User: A phenylalanine on a helix marks the site my nanobody is modelled against on GlnQ, a bacterial glutamine transport ATP-binding protein.

Target: MSMIEVKNVTKSFGDLTVLKDFSVDFNQEGVTVLLGPSGTGKSTLLRCINALETIDSGDIIVNGLSVKEKKNLRQIRLDCGMVFQKTVLFPHLNVMQNLTMSPVKLLKMNKKEAEEKANFYLKMVGLESKAQAMHNELSGGEQQRIAIARALMMNPKALLLDEVTSALDPEMTSEVLKILETLAGEGVCMLCVTHEMQFARHVASRIIFMDKGIAAADETAENFFSVVRKENERIAKFLQFIGE

Starting nanobody: EVQLVESGGGLVQPGGSLTLSCAASGFTFSMRAMAWYRQAPGKKRELVAGINIYGRTLYMDSVKGRFTISRDNAKNSVYLQMNSLRAEDTAVYYCATANSIIVSAHRDEFFITLWGQGTLVTVSS

Structure prediction before any mutation:
Amino acid sequence: MSMIEVKNVTKSFGDLTVLKDFSVDFNQEGVTVLLGPSGTGKSTLLRCINALETIDSGDIIVNGLSVKEKKNLRQIRLDCGMVFQKTVLFPHLNVMQNLTMSPVKLLKMNKKEAEEKANFYLKMVGLESKAQAMHNELSGGEQQRIAIARALMMNPKALLLDEVTSALDPEMTSEVLKILETLAGEGVCMLCVTHEMQFARHVASRIIFMDKGIAAADETAENFFSVVRKENERIAKFLQFIGE
Amino acid sequence: EVQLVESGGGLVQPGGSLTLSCAASGFTFSMRAMAWYRQAPGKKRELVAGINIYGRTLYMDSVKGRFTISRDNAKNSVYLQMNSLRAEDTAVYYCATANSIIVSAHRDEFFITLWGQGTLVTVSS
Repeated sequence: MSMIEVKNVTKSFGDLTVLKDFSVDFNQEGVTVLLGPSGTGKSTLLRCINALETIDSGDIIVNGLSVKEKKNLRQIRLDCGMVFQKTVLFPHLNVMQNLTMSPVKLLKMNKKEAEEKANFYLKMVGLESKAQAMHNELSGGEQQRIAIARALMMNPKALLLDEVTSALDPEMTSEVLKILETLAGEGVCMLCVTHEMQFARHVASRIIFMDKGIAAADETAENFFSVVRKENERIAKFLQFIGE
Repeated sequence: EVQLVESGGGLVQPGGSLTLSCAASGFTFSMRAMAWYRQAPGKKRELVAGINIYGRTLYMDSVKGRFTISRDNAKNSVYLQMNSLRAEDTAVYYCATANSIIVSAHRDEFFITLWGQGTLVTVSS
């Protein structure tokens, strides 16, 4: 049973077609890493799934809800917790307020319950001392960890992660990846656009190599790294280019 | 009222079986990982088993293969099926939860925000 079904999706920006009759299904759990030479097709796919970008044709079904029905879009965005490369915290709210506002307003969560849940996630991401901090008092790595916590506050069905460590130094990257590894161990459905290959090797169950708007490979992570990369010159060149 | 109520404890012979139940109320059960702890006489309370909202489970080593945790979100209940019981399984068993979808956090008792009152399991011939 699929959590997300992408059915013959085409998406263009002007004359540039970034998804070409693209079909793929994602399971209820597990980590899928999207690789490839261009981020426009990969990131565009995540945004189409989260209904932040419209599709030109085809359909996307998220937890039984079609993106083609406008009445579904709010619930689809709630079911898919998206974390961007550049995190935008609400600048006039402290960390606790950033974490609790949406659960209280949108999920009608009791305020005490929301604060309890926020404290849990803050401790999980190593930021319990920062509950009262403003966004400008946080490093980029701290802001990304809080963005992950904020997404989890909404009890998402899937996490959509778009290059969440690419702007971070190695120490901050390691901290974020450890949190993602914990979530992977819990069986959280995650779709990741990333070039962190140690993360991909250790936690991904599936690799999709995207090229020119199509899925040029769709394999288990084990098979991708052991067999497919040796037998596919295009993939081998890509991996060598990014230092693999 | 926010609470966890355990039931199903009792006296059983070695090799026997028991099923513990925990009924939850006053919170959104389907959005919390649930756990069973136990405390034997003179010992610290220890995690026995946990289950997250996705059905992923964890077990302490000594109960693997003998105990099974399960949940029924429609009944707001979590269960512990205990088979092949041993004398060392004698303890008060507690239902517990943190306010999280994540069960691995239940390994650290610090994260537990709600406890049941406990149900006694005695394994004796």

Each candidate is compared with the template, the best design so far. Does the binder mutation Ile102→Asn push affinity up or down?

Model: Down, by prediction. All structures and outcomes here are computed, not measured. In CDR3, Ile102 rests against the target's Phe120, Met124 and Glu186, while the Asn variant cannot be placed reliably. A polar amide probably suits this largely greasy patch poorly.

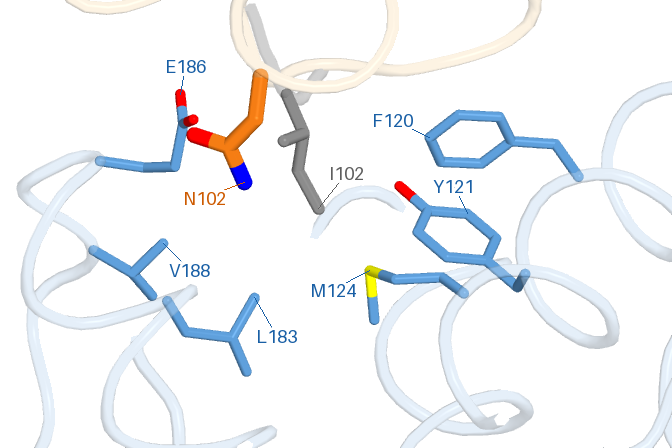
Ile102→Asn is overlaid on the earlier pose near target Phe120, Met124 and Glu186, with the old side chain gray, the new orange and target residues blue. These views use one predicted model apiece and draw its polar contacts as dashes; only those that persist from model to model count as bonds in the text.

User: With Met31→Gln/His106→Leu, is binding tightened or loosened?

Model: Tightened, the predictions suggest, so this becomes the template. In CDR1, Met31 only leans on target Asn155, whereas Gln hydrogen-bonds to it. Binder Tyr54 also gains a hydrogen bond to the target's Pro156 backbone. Position 106 in CDR3 makes no lasting contact either way, but neither mutation is tested alone.

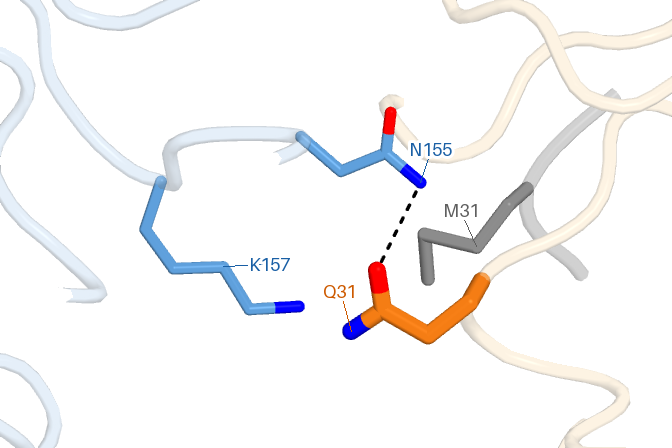
Met31→Gln is shown beside target Asn155 and Lys157.

User: Would Arg56→Gly/Ile102→His hurt how the binder sticks?

Model: Yes, it's predicted to hurt badly, and no dependable pose emerges. Gly removes the CDR2 side chain that starts out salt-bridged to target Glu29, and His puts a polar ring where Ile meets the hydrophobic patch. Either could be responsible.

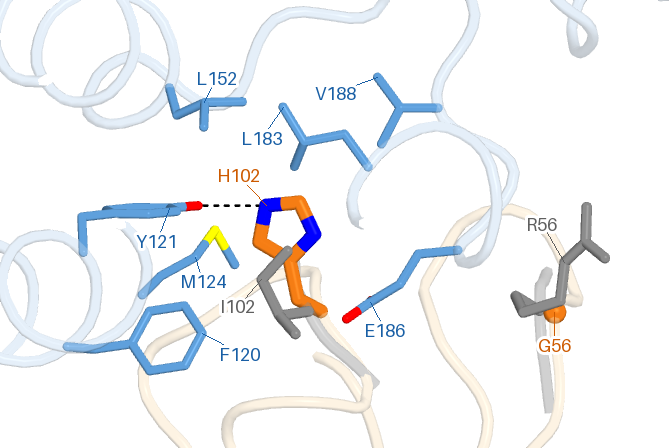
Arg56→Gly/Ile102→His appears with target Phe120, Tyr121, Met124 and Glu186.

User: What is the expected effect of Ala105→Leu?

Model: It's expected to enhance binding, and it joins the template. This CDR3 alanine touches only target Phe120, while Leu also reaches Met124, which binder Ile102 gives up. The longer side chain probably covers the nonpolar surface better.

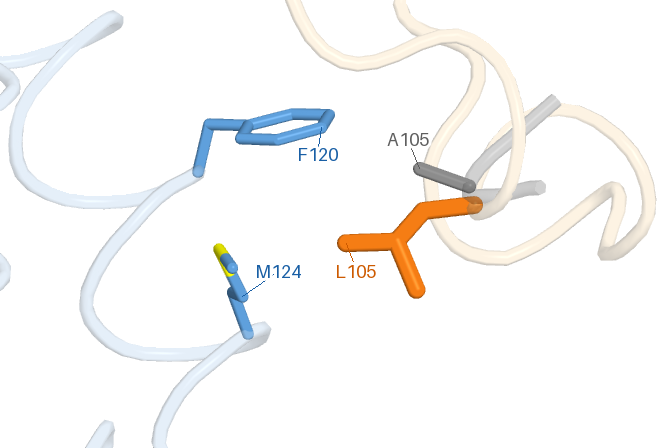
Ala105→Leu is shown in the new pose with target Phe120 and Met124.

User: Does the Asn99→Phe candidate bind more tightly than the template?

Model: No, far less tightly, as modelled. Asn99 in CDR3 hydrogen-bonds to the target's Glu113 backbone and lies against Lys117. Phe touches both, plus Glu116 and Phe120, but loses that bond, and binder Ala98 and Ile102 come off Phe120. The ring seems to displace its neighbours.

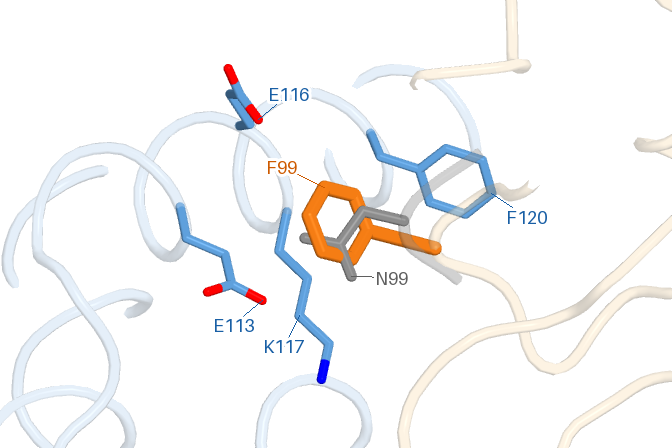
Asn99→Phe is shown among target Glu113, Glu116, Lys117 and Phe120.

User: Give me a call on Ala98→Tyr/Ile102→Asn: keep, cut or indifferent?

Model: Cut; predicted binding worsens sharply. Both template residues sit in CDR3 against target Phe120, and the candidate has no trustworthy pose. Asn102 is already unfavorable alone, and Tyr98 may add crowding.

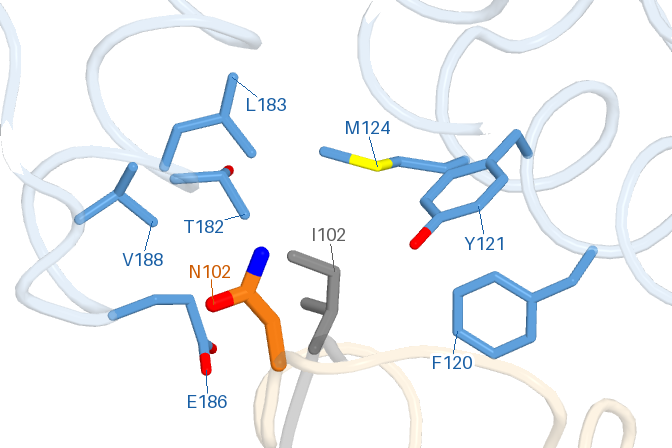
Ile102→Asn is overlaid on the earlier pose near target Phe120, Met124 and Glu186.

User: Does Arg56→Asn/Asn99→Leu move affinity up or down?

Model: Far down, by prediction. In the template, Arg56 and Asn99 hydrogen-bond to the target backbone at Gly185 and Glu113, respectively. Asn may be too short for the first bond, and Leu's side chain cannot make the second, but the pose is too uncertain to tell what matters.

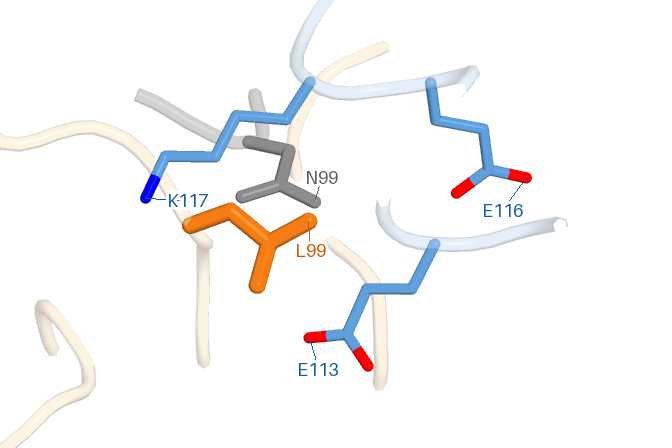
Asn99→Leu appears beside target Glu113, Glu116 and Lys117.

User: Does Gln31→Ala/Ile102→Tyr tighten or loosen binding?

Model: It loosens it, in the model. Ala31 only grazes target Asn155, losing the hydrogen bond. Tyr102 keeps target Glu186 but trades Phe120 for Tyr121, Leu152 and Leu183, and binder Arg56 loses its backbone bond to Gly185. The new packing apparently fails to cover these losses.

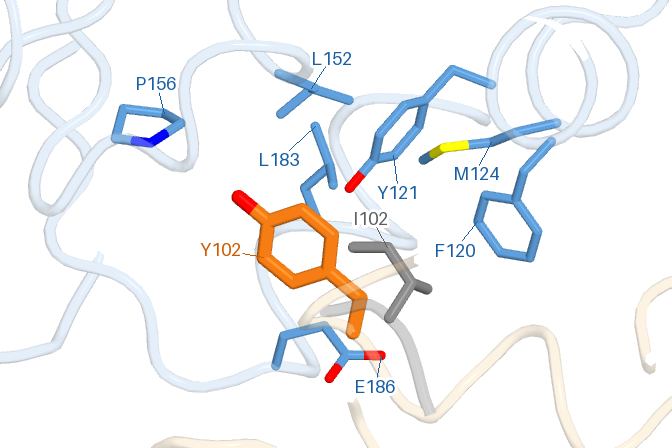
Ile102→Tyr is shown with target Phe120, Tyr121, Leu152, Leu183 and Glu186.

User: Would Arg56→Leu/Asn99→Tyr hurt the binder's grip?

Model: Yes, it's predicted to hurt greatly. Two polar residues that bond to the target backbone give way to more hydrophobic ones. With no credible pose, the contacts cannot apportion the blame.

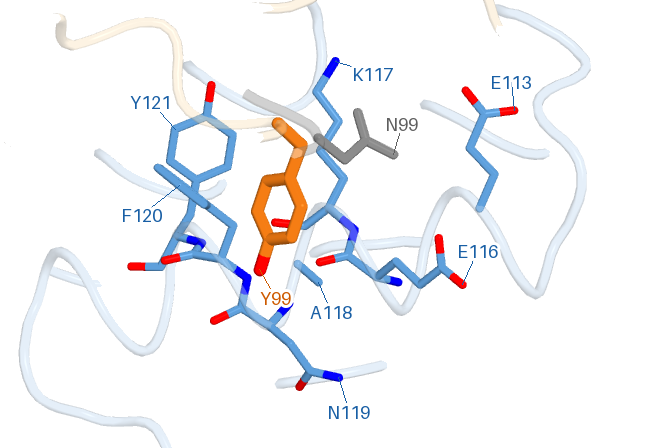
Asn99→Tyr is overlaid on the earlier pose near target Glu113, Lys117 and Phe120.

User: Briefly, what should I expect from Asn52→Lys?

Model: It's expected to diminish binding. Asn52 in CDR2 hydrogen-bonds to both the side chain and backbone of target Glu186. Lys bonds only to backbone, at Glu186 and Gly187, with no salt bridge. The pose shifts and binder Gln31 loses its bond to Asn155, suggesting Lys is too long here.

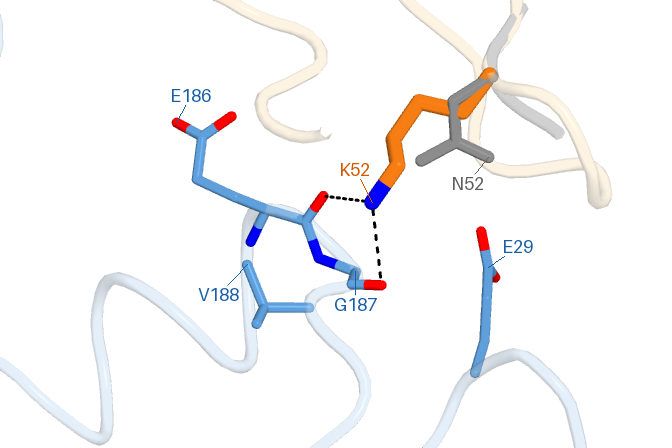
Asn52→Lys is shown in the new pose with target Glu29, Glu186 and Gly187.

User: Does Gln31→Glu/Asn99→Phe bind more tightly than the template?

Model: No, much less tightly, by prediction. Glu31 gives up the bond to target Asn155 and sits near Glu113, where like charges probably repel. Phe99 again spreads along the helix, and despite its new backbone bond to target Tyr121, binder Ala98 and Ile102 lose Phe120.

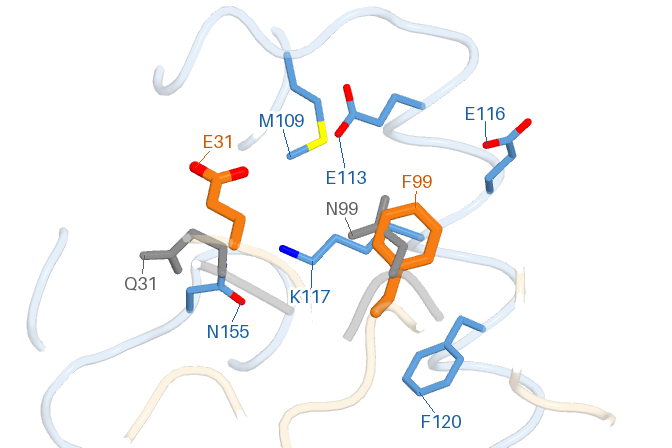
Gln31→Glu/Asn99→Phe appears with target Glu113, Lys117, Phe120 and Asn155.

User: Keep, cut or indifferent on Ala98→Trp?

Model: Cut; computed binding is far worse. Ala touches just target Phe120, and Trp adds Glu116 and Lys117. However, binder Leu105 and Phe111 lose target Met124, and binder Phe110 loses Lys123. The bulky ring may pry the rest of CDR3 away.

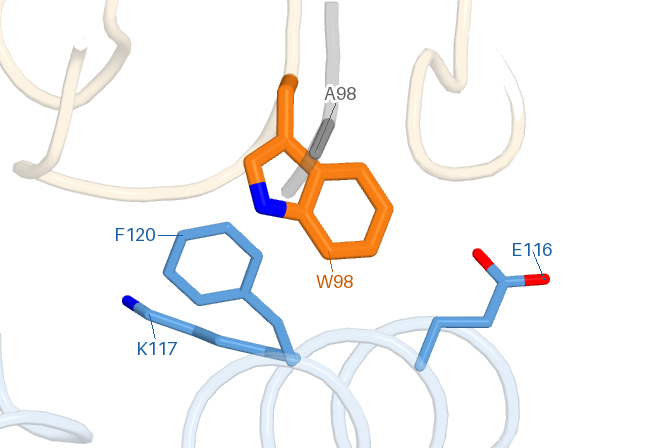
Ala98→Trp is shown against target Glu116, Lys117 and Phe120.

User: Which way does Asn99→Tyr/Ser100→Thr push affinity?

Model: Steeply down, the predictions say. Tyr99 lies along the helix without the bond to target Glu113. Its neighbour Thr100 still touches target Phe120 but lacks serine's hydrogen bond to Tyr121. Binder Asn52 and Ser104 each lose a bond to Glu186 too, so the disturbance seems to spread.

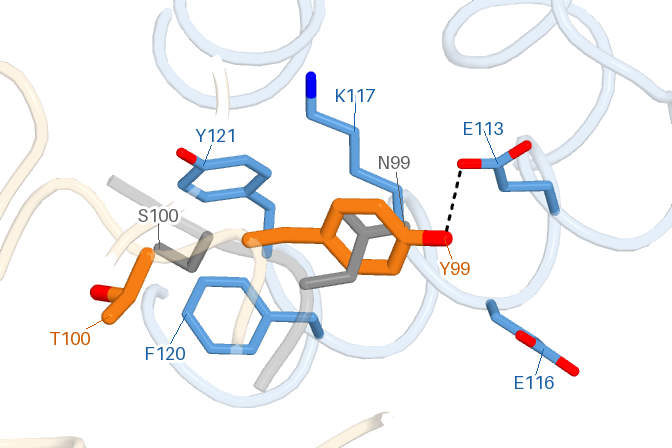
Asn99→Tyr/Ser100→Thr appears with target Glu113, Lys117, Phe120 and Tyr121.

User: With Asn99→Asp, is binding tightened or loosened?

Model: Tightened, as modelled, making this the template. The pose shifts, and residue 99 leaves target Glu113 and Lys117 to touch Asn155 and form a salt bridge with Lys157. Binder Gln31 switches its bond from Asn155 to Asn63. Asp probably benefits from adding charge without bulk.

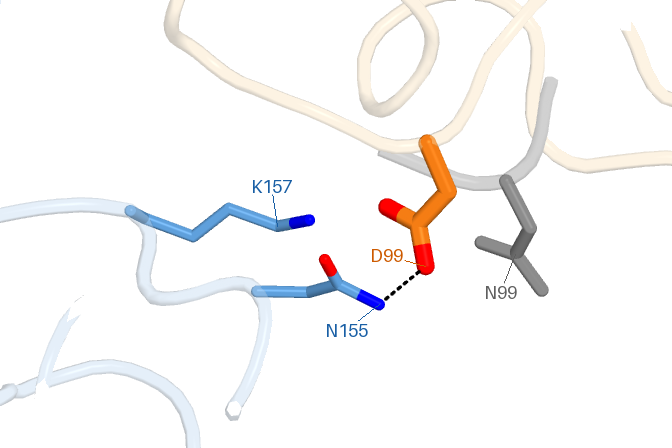
Asn99→Asp is shown in the new pose with target Asn155 and Lys157.

User: Would Arg56→Lys/Phe110→Asp hurt binding?

Model: No, it's predicted to help, and both mutations carry forward. Lys56 rests on target Glu186 and Gly187, giving up arginine's Glu29 salt bridge and Gly185 bond. In CDR3, Phe110 lies against target Glu113 and Glu116, whereas Asp110 makes a backbone hydrogen bond to Lys123. The pose shifts again, restoring the bonds from binder Gln31 to Asn155 and binder Asn52 to Glu186. That may explain the gain, though neither mutation can be credited alone.

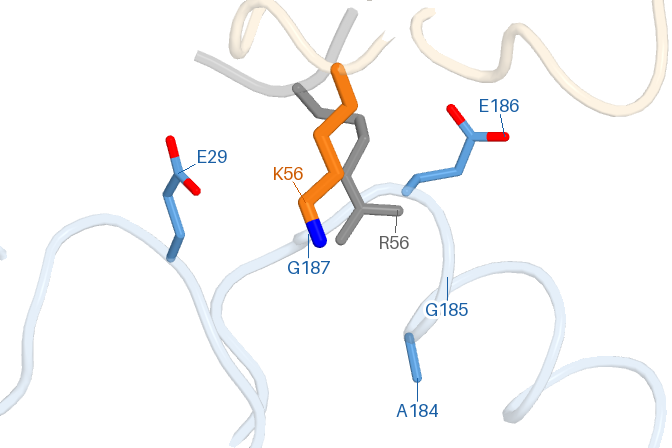
Arg56→Lys appears with target Glu29, Gly185, Glu186 and Gly187.

User: Which design comes out best overall?

Model: The one carrying Met31→Gln/Arg56→Lys/Asn99→Asp/Ala105→Leu/His106→Leu/Phe110→Asp. Its predicted binding is far better than the starting nanobody's, and its interface is modelled with confidence.

Sequence: EVQLVESGGGLVQPGGSLTLSCAASGFTFSQRAMAWYRQAPGKKRELVAGINIYGKTLYMDSVKGRFTISRDNAKNSVYLQMNSLRAEDTAVYYCATADSIIVSLLRDEDFITLWGQGTLVTVSS

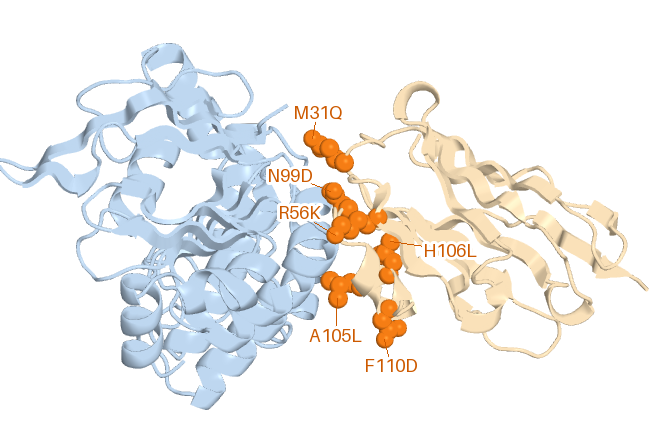
The whole final complex shows the target in pale blue, the binder in pale orange and the mutated side chains as orange spheres.

User: So what does this target want from a binder?

Model: The predictions favor hydrophobic cover over target Phe120 and Met124, supplied by binder Ile102, Leu105 and Phe111, with a small Ala98 alongside. They also favor hydrogen bonds to target Glu186 from binder Asn52, Ser104 and the Val103 backbone.

Around that core, they prefer polar residues with partners: binder Gln31 with Asn155, Ser100 with Tyr121, and a compact, acidic Asp99 with a target lysine, Lys117 in the final pose. Binder Lys56 and Asp110 are supported only as a pair.

They argue against aromatic bulk at binder positions 98 and 99, Asn at 102 and Lys at 52. His or Tyr at 102 and uncharged residues at 56 also fare poorly, though they appear only alongside other mutations. Extra contacts from one large side chain seem not to pay when they loosen the rest of the interface.